# Recognizing a mixed hydrophobic and basic surface on DNA polymerase III subunit delta

A surface that mixes greasy side chains with positive charges poses a problem for any binder. Covering the nonpolar groups is favorable, but it can also strip water from the charges beside them. The delta subunit of DNA polymerase III from Pyramidobacter presents such a surface, a largely helical site where arginines lie among aromatic and aliphatic residues.

Target sequence: MPALVLIAAPAGAQPRLRAETLSAYEKKGYALDRRLETAAWPDLFEEALTPSLFAPRRIFEVDDGRSLGVLPDTYKKYVERGDADVIFLIHSDKPLQKELGDVFETAFSVSYEAAPYWPNQRVGWLQRLARASGCSLDAAAAALLAEWIEDEEELRSEVDKLAKAAPNKRITVQQVNSLSMDEGGKGVLNLLDAVAKADVAAAVKSLAVLREEGELIPALAAVHKRVRGAMFAARLGDAGAGAVHLTNFQTKTARAMAQTYGPELLSLWLGELIRLSWSERSGEGEGWEGLEKLLLAVMSRAAG

Starting minibinder, 75 residues: MSKAARQLLEMLNFVFDAFDAGDEELFDIDPDFLEELIELIEDDSGESVPFDPSMSREEKRERFREFREERRRRR

Predicted structure:
């Protein structure tokens, strides 16, 4: 009698979840018997109900769980809870509730907590990941990771690496700066701070680092996000700044920009950033020189 | 901030994020239209759009396209 184990997750997460799940069942004495891309329910049940002389605990894996279709009522009585002799390990991009009906409650669904969409919501999620690895993650460190790394699987990998290296099982901002951020990333943060203060000398230094170590399009996006946060704060108040879902760290820079430039200059700046980004993406841009010219012009207007 | 103004702001934030990510459908953003939208939010005029941050990207694109076409017809 088989039991069902379900991995419902995006394609990018499937290799990790598969590896973790297989490892857990192999420790219980299961062996992977078959791995099928597609399958049919009658074929799986026929084989699962046939005794094996050499492998009493077996895993039948199906990579495309949707290919199975609706589980026929005639097979529902054969599905067991817990650690059966045969495990159907079934992958899908979405939960198989419609396919399994009431049997879905009998199946074991592998836990998957997707990263929240907004960076400010990811702080708690990252802290939970670190705790699962036996470490604490400072909120400021989590905010920095969420600002710098957008890809969920890259974030998970980075937290794991930081946790393994963490003295006293605590991940701090200093560790993220030294182990997770390259010089391009530090350059963007330094640029945003310098621009928020209208500090031309510091901004020029930061741009020099970015030209060597960073990428232009990500830098434009980071500047754009802070400027729109600053513009919303200046024109719409704190409620406006909160609506763009910035982390506490990002919000600090955005508020400093709002104080330095005011609403009218920030609105003009936002328009110029959109035109600059358009030029770069269409192949008509001046590269780093275009960004430098814009930032110098804006900082010059704040001074005078 | 009213619910209507918040919905417009969420739509505006989506448009900027999609633009930064290189969404070709939003590649030709009209800065004058974006300023008009910001003024609607700032004035809290009661203009609204059924926009929810939890909607799919495709639904969000459709809502923005519909809103932009409606504003064009009023001009």
């Amino acid at each position: 009698m088989p039991a069902l184990v379900l991995i419902a997750a995006p394609a990018g997460a499937q290799p990790r979840l598969r590896a973790e799940t297989l490892s857990a069942y192999e420790k219980k004495g299961y062996a992977l018997d078959r791995r099928l891309e597609t399958a049919a329910w009658p074929d799986l049940f026929e084989e699962a109900l046939t005794p094996s002389l050499f492998a009493p605990r077996r895993i039948f894996e199906v990579d495309d769980g949707r290919s199975l279709g609706v589980l026929p009522d005639t097979y529902k009585k054969y599905v067991e809870r817990g650690d059966a002799d045969v495990i159907f390990l079934i992958h899908s991009d979405k939960p198989l509730q419609k396919e399994l009906g009431d049997v879905f409650e009998t199946a074991f669904s592998v836990s998957y907590e997707a990263a929240p969409y907004w960076p400010n919501q990811r702080v708690g999620w990252l802290q939970r990941l670190a705790r699962a690895s036996g470490c604490s993650l400072d909120a400021a460190a989590a905010a920095l990771l969420a600002e710098w790394i957008e890809d969920e699987e890259e974030l998970r990998s980075e937290v794991d690496k930081l946790a393994k290296a963490a003295p006293n099982k605590r991940i701090t901002v200093q560790q993220v700066n030294s182990l997770s951020m390259d010089e391009g990333g530090k350059g963007v943060l330094n640029l945003l701070d310098a621009v928020a203060k209208a500090d031309v000398a510091a901004a020029v230094k930061s741009l020099a680092v970015l030209r060597e170590e960073g990428e232009l399009i990500p830098a434009l996006a980071a500047v754009h996000k802070r400027v729109r946060g600053a513009m919303f704060a200046a024109r719409l108040g704190d409620a406006g700044a909160g609506a763009v879902h910035l982390t506490n760290f990002q919000t600090k820079t955005a508020r400093a920009m709002a104080q330095t430039y005011g609403p009218e200059l920030l609105s003009l700046w936002l328009g110029e950033l959109i035109r600059l980004s358009w030029s770069e993406r269409s192949g008509e841009g001046e590269g780093w020189e275009g960004l430098e010219k814009l930032l110098l012009a804006v900082m010059s207007r704040a001074a005078g | 901030m009213s619910k209507a103004a918040r919905q417009l702001l969420e739509m505006l934030n989506f448009v900027f994020d999609a633009f930064d990510a290189g969404d070709e459908e939003l590649f030709d953003i009209d800065p004058d239209f974006l300023e008009e939208l910001i003024e609607l939010i700032e004035d809290d005029s009661g203009e609204s759009v059924p926009f929810d941050p939890s909607m799919s990207r495709e639904e969000k694109r459709e809502r923005f396209r519909e809103f932009r076409e409606e504003r064009r017809r009023r001009r």

All structures and outcomes here are computed rather than measured, and real binding may differ.

The binder's first helix lies across target Phe232, Arg228, His224 and Ile274. The following loop reaches target Trp278, and the second helix meets target Arg235 and Leu236. Each design is made from, and compared with, the best so far, called the current lead.

## The first helix beside target His224

Predicted affinity after Asp20Lys stands below that of the current lead, the starting binder. Binder Asp20, in the first helix, rests against target Ala221 and His224, hydrogen bonds to that histidine and forms a salt bridge with Arg228. Its backbone also hydrogen bonds to target Arg281. The lysine variant cannot be placed reliably, so its contacts are unknown, but a positive charge near these arginines is plausibly repelled.

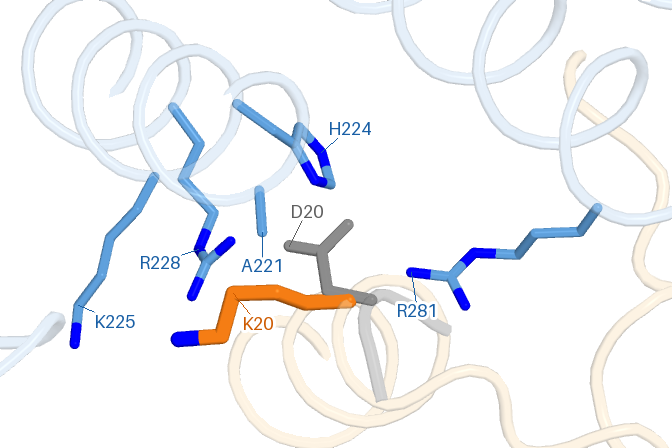
Asp20Lys overlaid on the lead's pose, with the old side chain gray, the new one orange, and target Ala221, His224, Lys225, Arg228 and Arg281 blue. The close-ups each come from a single predicted structure, whose polar contacts are dashed; the description keeps to bonds found in a majority of the models.

If we introduce Asp20Ala, predicted binding holds about steady. Alanine gives up the aspartate's side-chain interactions and keeps only the backbone hydrogen bond to target Arg281. The carboxylate therefore seems to bring little net benefit, perhaps because its bonds only just repay the cost of leaving water. The current lead stays.

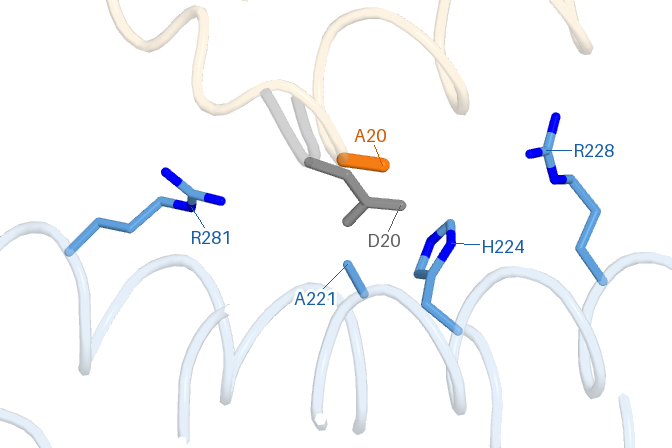
Asp20Ala beside target Ala221, His224, Arg228 and Arg281.

## The patch around target Phe232 and Leu236

Leu9Met/Leu12Gln is expected to weaken the complex greatly. Both leucines belong to the binder's first helix: Leu9 nestles among target Phe232, Leu236 and Ala243, while Leu12 also meets Phe232. No dependable arrangement emerges for the variant. A polar amide may cover the phenyl ring poorly, and flexible methionine may fit less snugly, but the two effects cannot be separated.

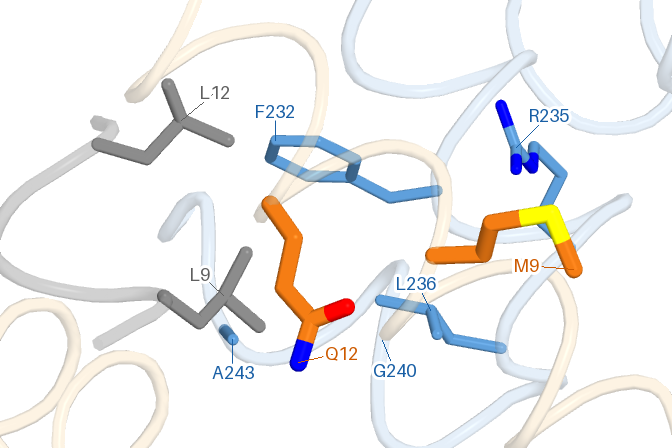
Leu9Met/Leu12Gln overlaid on the lead's pose near target Phe232, Leu236 and Ala243.

Modelled affinity after Ile41Trp falls far below that of the current lead. Binder Ile41 leans from the second helix onto target Leu236, a simple pairing of aliphatic groups. With tryptophan, the binder's position becomes uncertain. The much larger, rigid indole probably does not fit, even though it is also hydrophobic.

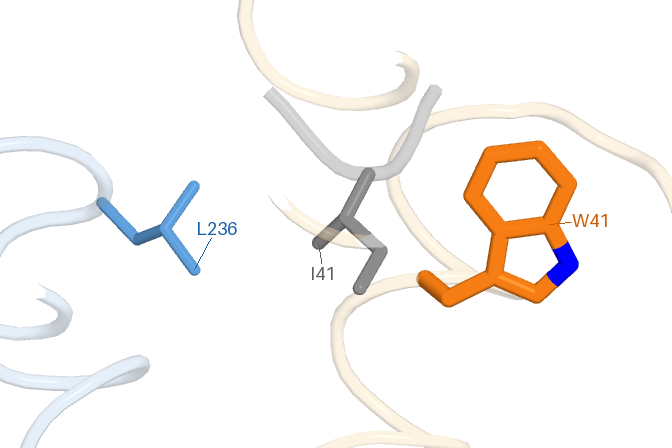
Ile41Trp overlaid on the lead's pose beside target Leu236.

With Glu42Leu, we can expect roughly unchanged binding. Binder Glu42, also in the second helix, lies against target Arg235 and Leu236 and forms a salt bridge with the arginine. Leucine loses the bridge but keeps both neighbors and adds target Met231 and Phe232. Elsewhere, binder Phe19 gains packing and a backbone hydrogen bond with target Arg281, binder Pro31 reaches target Ile274, and binder Ile41 leaves target Leu236. Gains and losses appear to cancel, and Glu42 is retained.

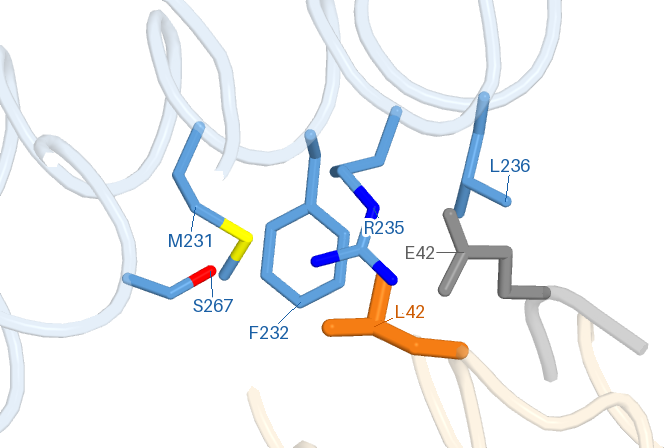
Glu42Leu among target Met231, Phe232, Arg235 and Leu236.

## Around target Arg228

Asp20Gly is expected to leave the complex about as stable as before. With no side chain, binder position 20 only grazes target Ala221 and Arg281, and the bonds that aspartate made are gone. Glycine also tends to destabilize helices, so its tolerance here reinforces the inference that those bonds add little overall. The substitution is not carried forward.

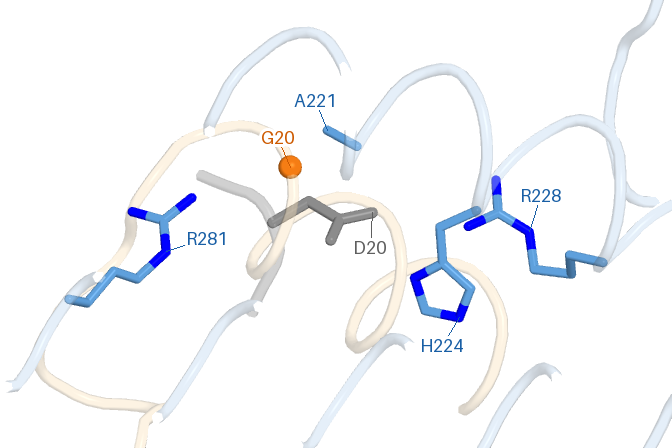
Asp20Gly beside target Ala221, His224, Arg228 and Arg281.

Computed affinity after Asp17Lys stands far below that of the current lead. Binder Asp17, a helical turn from Asp20, makes its own salt bridge with target Arg228. The variant has no trustworthy placement, and the likely cause is that attraction has become repulsion. A charge reversal alone, however, cannot distinguish the cost of losing the acid from that of adding a base.

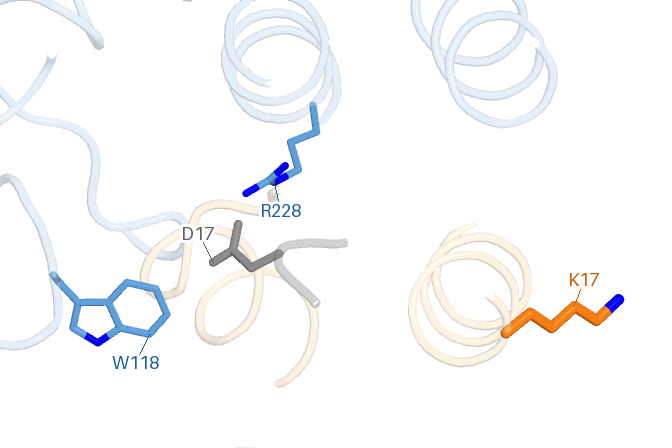
Asp17Lys overlaid on the lead's pose near target Trp118 and Arg228.

If we introduce Asp17Met/Ile41Trp, the prediction is much looser binding. Methionine cannot replace the salt bridge to target Arg228, and tryptophan again replaces the isoleucine that meets target Leu236. The new contacts are unresolved. Because Ile41Trp is very damaging by itself, this design does not reveal whether a neutral residue could serve at binder position 17.

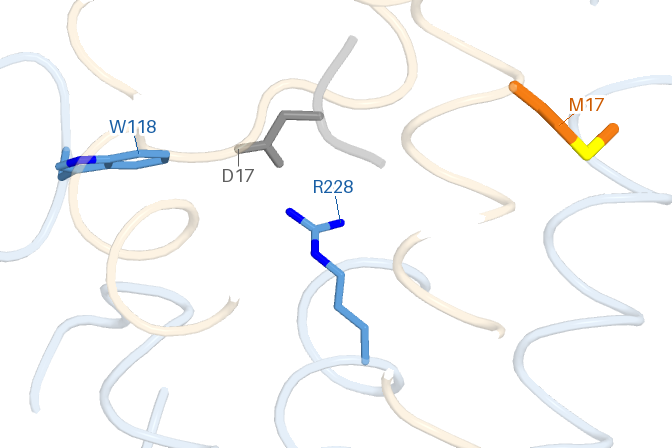
Asp17Met overlaid on the lead's pose near target Trp118 and Arg228.

Asn13Asp/Phe27Ala is expected to weaken the complex. Binder Asn13, in the first helix, hydrogen bonds to target Arg228 and touches Val244, while binder Phe27, in the loop, lies against target Trp278 and Arg281. The variant is not docked with any certainty. Aspartate might suit a nearby arginine, but it lacks asparagine's hydrogen bond donor and costs more to bury, and alanine removes a broad packing surface. Either change could be responsible.

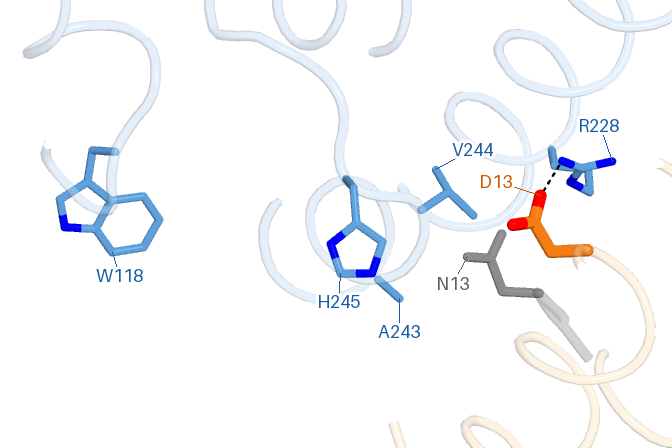
Asn13Asp near target Arg228, Ala243, Val244 and His245.

Predicted affinity after Asp20Leu rises above that of the starting binder, and this design becomes the current lead. Leucine forgoes the salt bridge to target Arg228 and the hydrogen bond to His224, yet still lies against the histidine and keeps the backbone bond to Arg281. It probably covers the ring without the cost of dehydrating a charge. That reading also fits alanine and glycine, which shed both the cost and the coverage, and lysine, which brings an unfavorable charge.

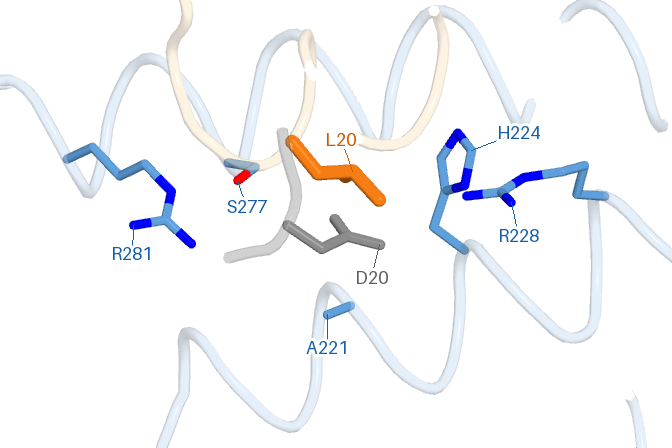
Asp20Leu beside target Ala221, His224, Arg228 and Arg281.

## The first helix and its exit into the loop

If we add Gly22Arg, modelled binding becomes much looser. Binder Gly22 sits in the loop just beyond the first helix and only brushes target Arg281. That faint contact does not explain the loss, and the variant offers no reliable geometry. Glycine may permit a turn that other residues resist, or the added arginine may be crowded or repelled by the target.

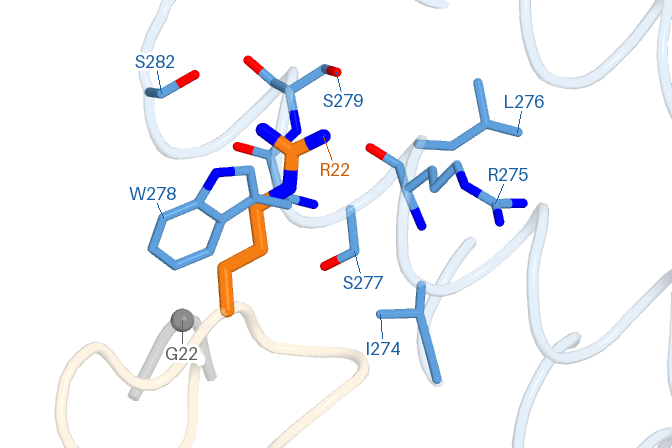
Gly22Arg overlaid on the lead's pose near target Ile274, Arg275, Ser277 and Trp278.

Asn13Leu is expected to weaken the complex severely. In the current lead, binder Asn13 hydrogen bonds to target Arg228 and to the backbone of Ala243. Leucine is similar in size, but its side chain can make neither bond, and the variant finds no convincing position. It may leave polar target groups covered and without partners, so the nonpolar replacement favored at binder position 20 does not transfer here.

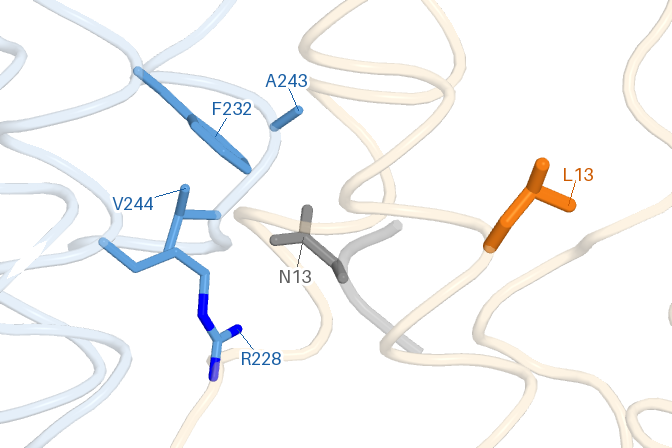
Asn13Leu overlaid on the lead's pose near target Arg228, Phe232, Ala243 and Val244.

Computed affinity after Phe16Leu drops far below that of the current lead. Binder Phe16 projects from the first helix into the middle of the site, meeting target His224, Arg228 and Ile274. A flat aromatic ring suits histidine, arginine and aliphatic neighbors alike. The leucine's contacts cannot be established, but it presumably lacks the reach and the broad face needed to span them.

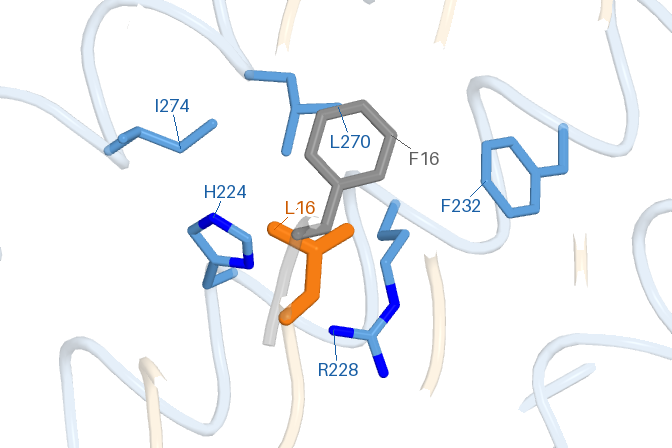
Phe16Leu among target His224, Arg228, Phe232, Leu270 and Ile274.

With Leu9Thr/Leu20Val, we can expect much looser binding. In the current lead, binder Leu9 fits against target Phe232, Leu236, Gly240 and Ala243, and binder Leu20 covers target His224. How the variant would sit is unclear. Both replacements are shorter and branch at the beta carbon, which helices disfavor, and threonine brings a hydroxyl to a nonpolar patch. Neither can be blamed alone.

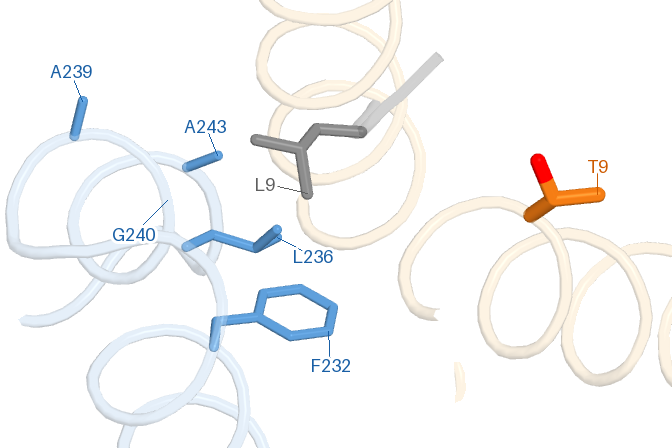
Leu9Thr overlaid on the lead's pose near target Phe232, Leu236, Gly240 and Ala243.

## The edge at target Ile274 and Trp278

Phe19Met is expected to strengthen the complex, and it joins Asp20Leu in the current lead. Binder position 19, late in the first helix, contacts target Ile274 with either side chain. The differences appear nearby: binder Leu20 now also reaches Ile274, and binder Ala21 gains a backbone hydrogen bond to target Arg281, while binder Asn13 loses its bond to target Arg228. The slimmer, more flexible methionine may let this end of the helix settle more closely.

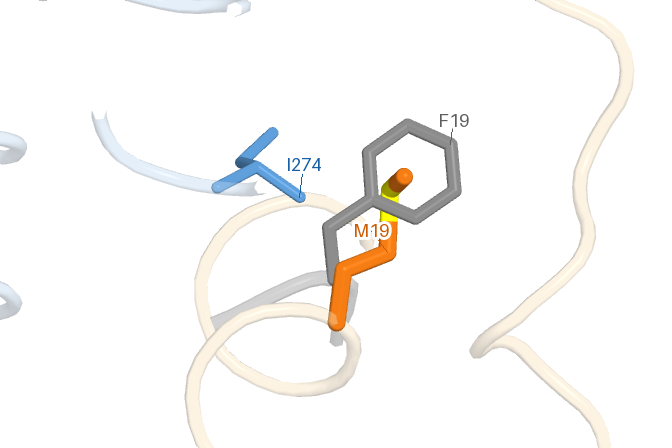
Phe19Met beside target Ile274.

Predicted affinity after Phe27Arg/Glu66Arg stands above that of the current lead, and both substitutions are kept. Binder Arg27 lies against target Trp278, as the phenylalanine did, and a guanidinium group beside an indole could add cation–pi attraction. Binder position 66, in the third helix, has no persistent target contact before or after, though it might influence the binder's own fold. The contacts do not settle why the pair helps or which substitution matters.

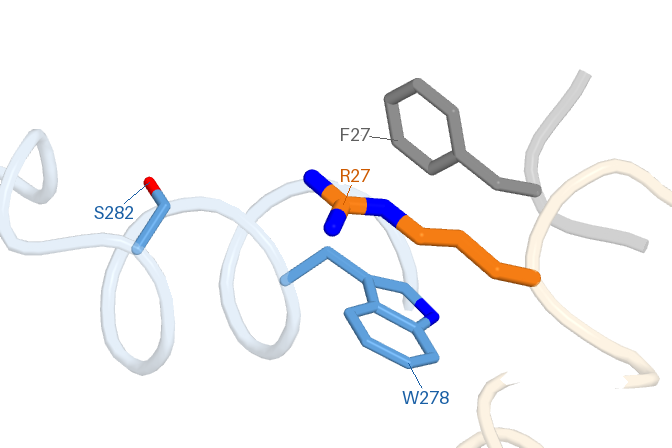
Phe27Arg beside target Trp278 and Ser282.

## The interface as a whole

The best design carries Phe19Met/Asp20Leu/Phe27Arg/Glu66Arg. It is predicted to bind far better than the starting binder, and its interface is modelled with confidence.

Final sequence: MSKAARQLLEMLNFVFDAMLAGDEELRDIDPDFLEELIELIEDDSGESVPFDPSMSREEKRERFRRFREERRRRR

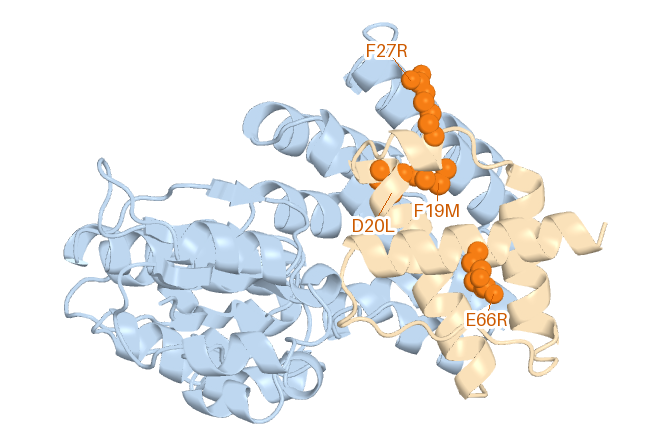
The final complex, with the target pale blue, the binder pale orange and the side chains that differ from the start as orange spheres.

The predictions favor a binder whose first helix carries the interface through nonpolar packing and selected polar bonds. They favor leucines at binder positions 9 and 12 over target Phe232, and an aromatic ring at 16 between target His224, Arg228 and Ile274. Alongside these, they favor binder Asn13, bonded to the backbone of target Ala243, and an acid at 17 paired with target Arg228. Near the helix end, flexible methionine at 19 and leucine at 20 are preferred, with the binder's backbone engaging target Arg281.

At the margins, the favored binder keeps glycine at 22 and a compact aliphatic residue at 41, and sets arginine at 27 against target Trp278, a choice tested only together with Glu66Arg. Binder Glu35 and Glu42 pair with target Arg235, although leucine serves about equally at 42.

The predictions disfavor lysine at binder positions 17 and 20, arginine at 22, tryptophan at 41, and leucine at 13 or 16. On the weaker evidence of paired substitutions, they also disfavor polar side chains over the target's Phe232 patch.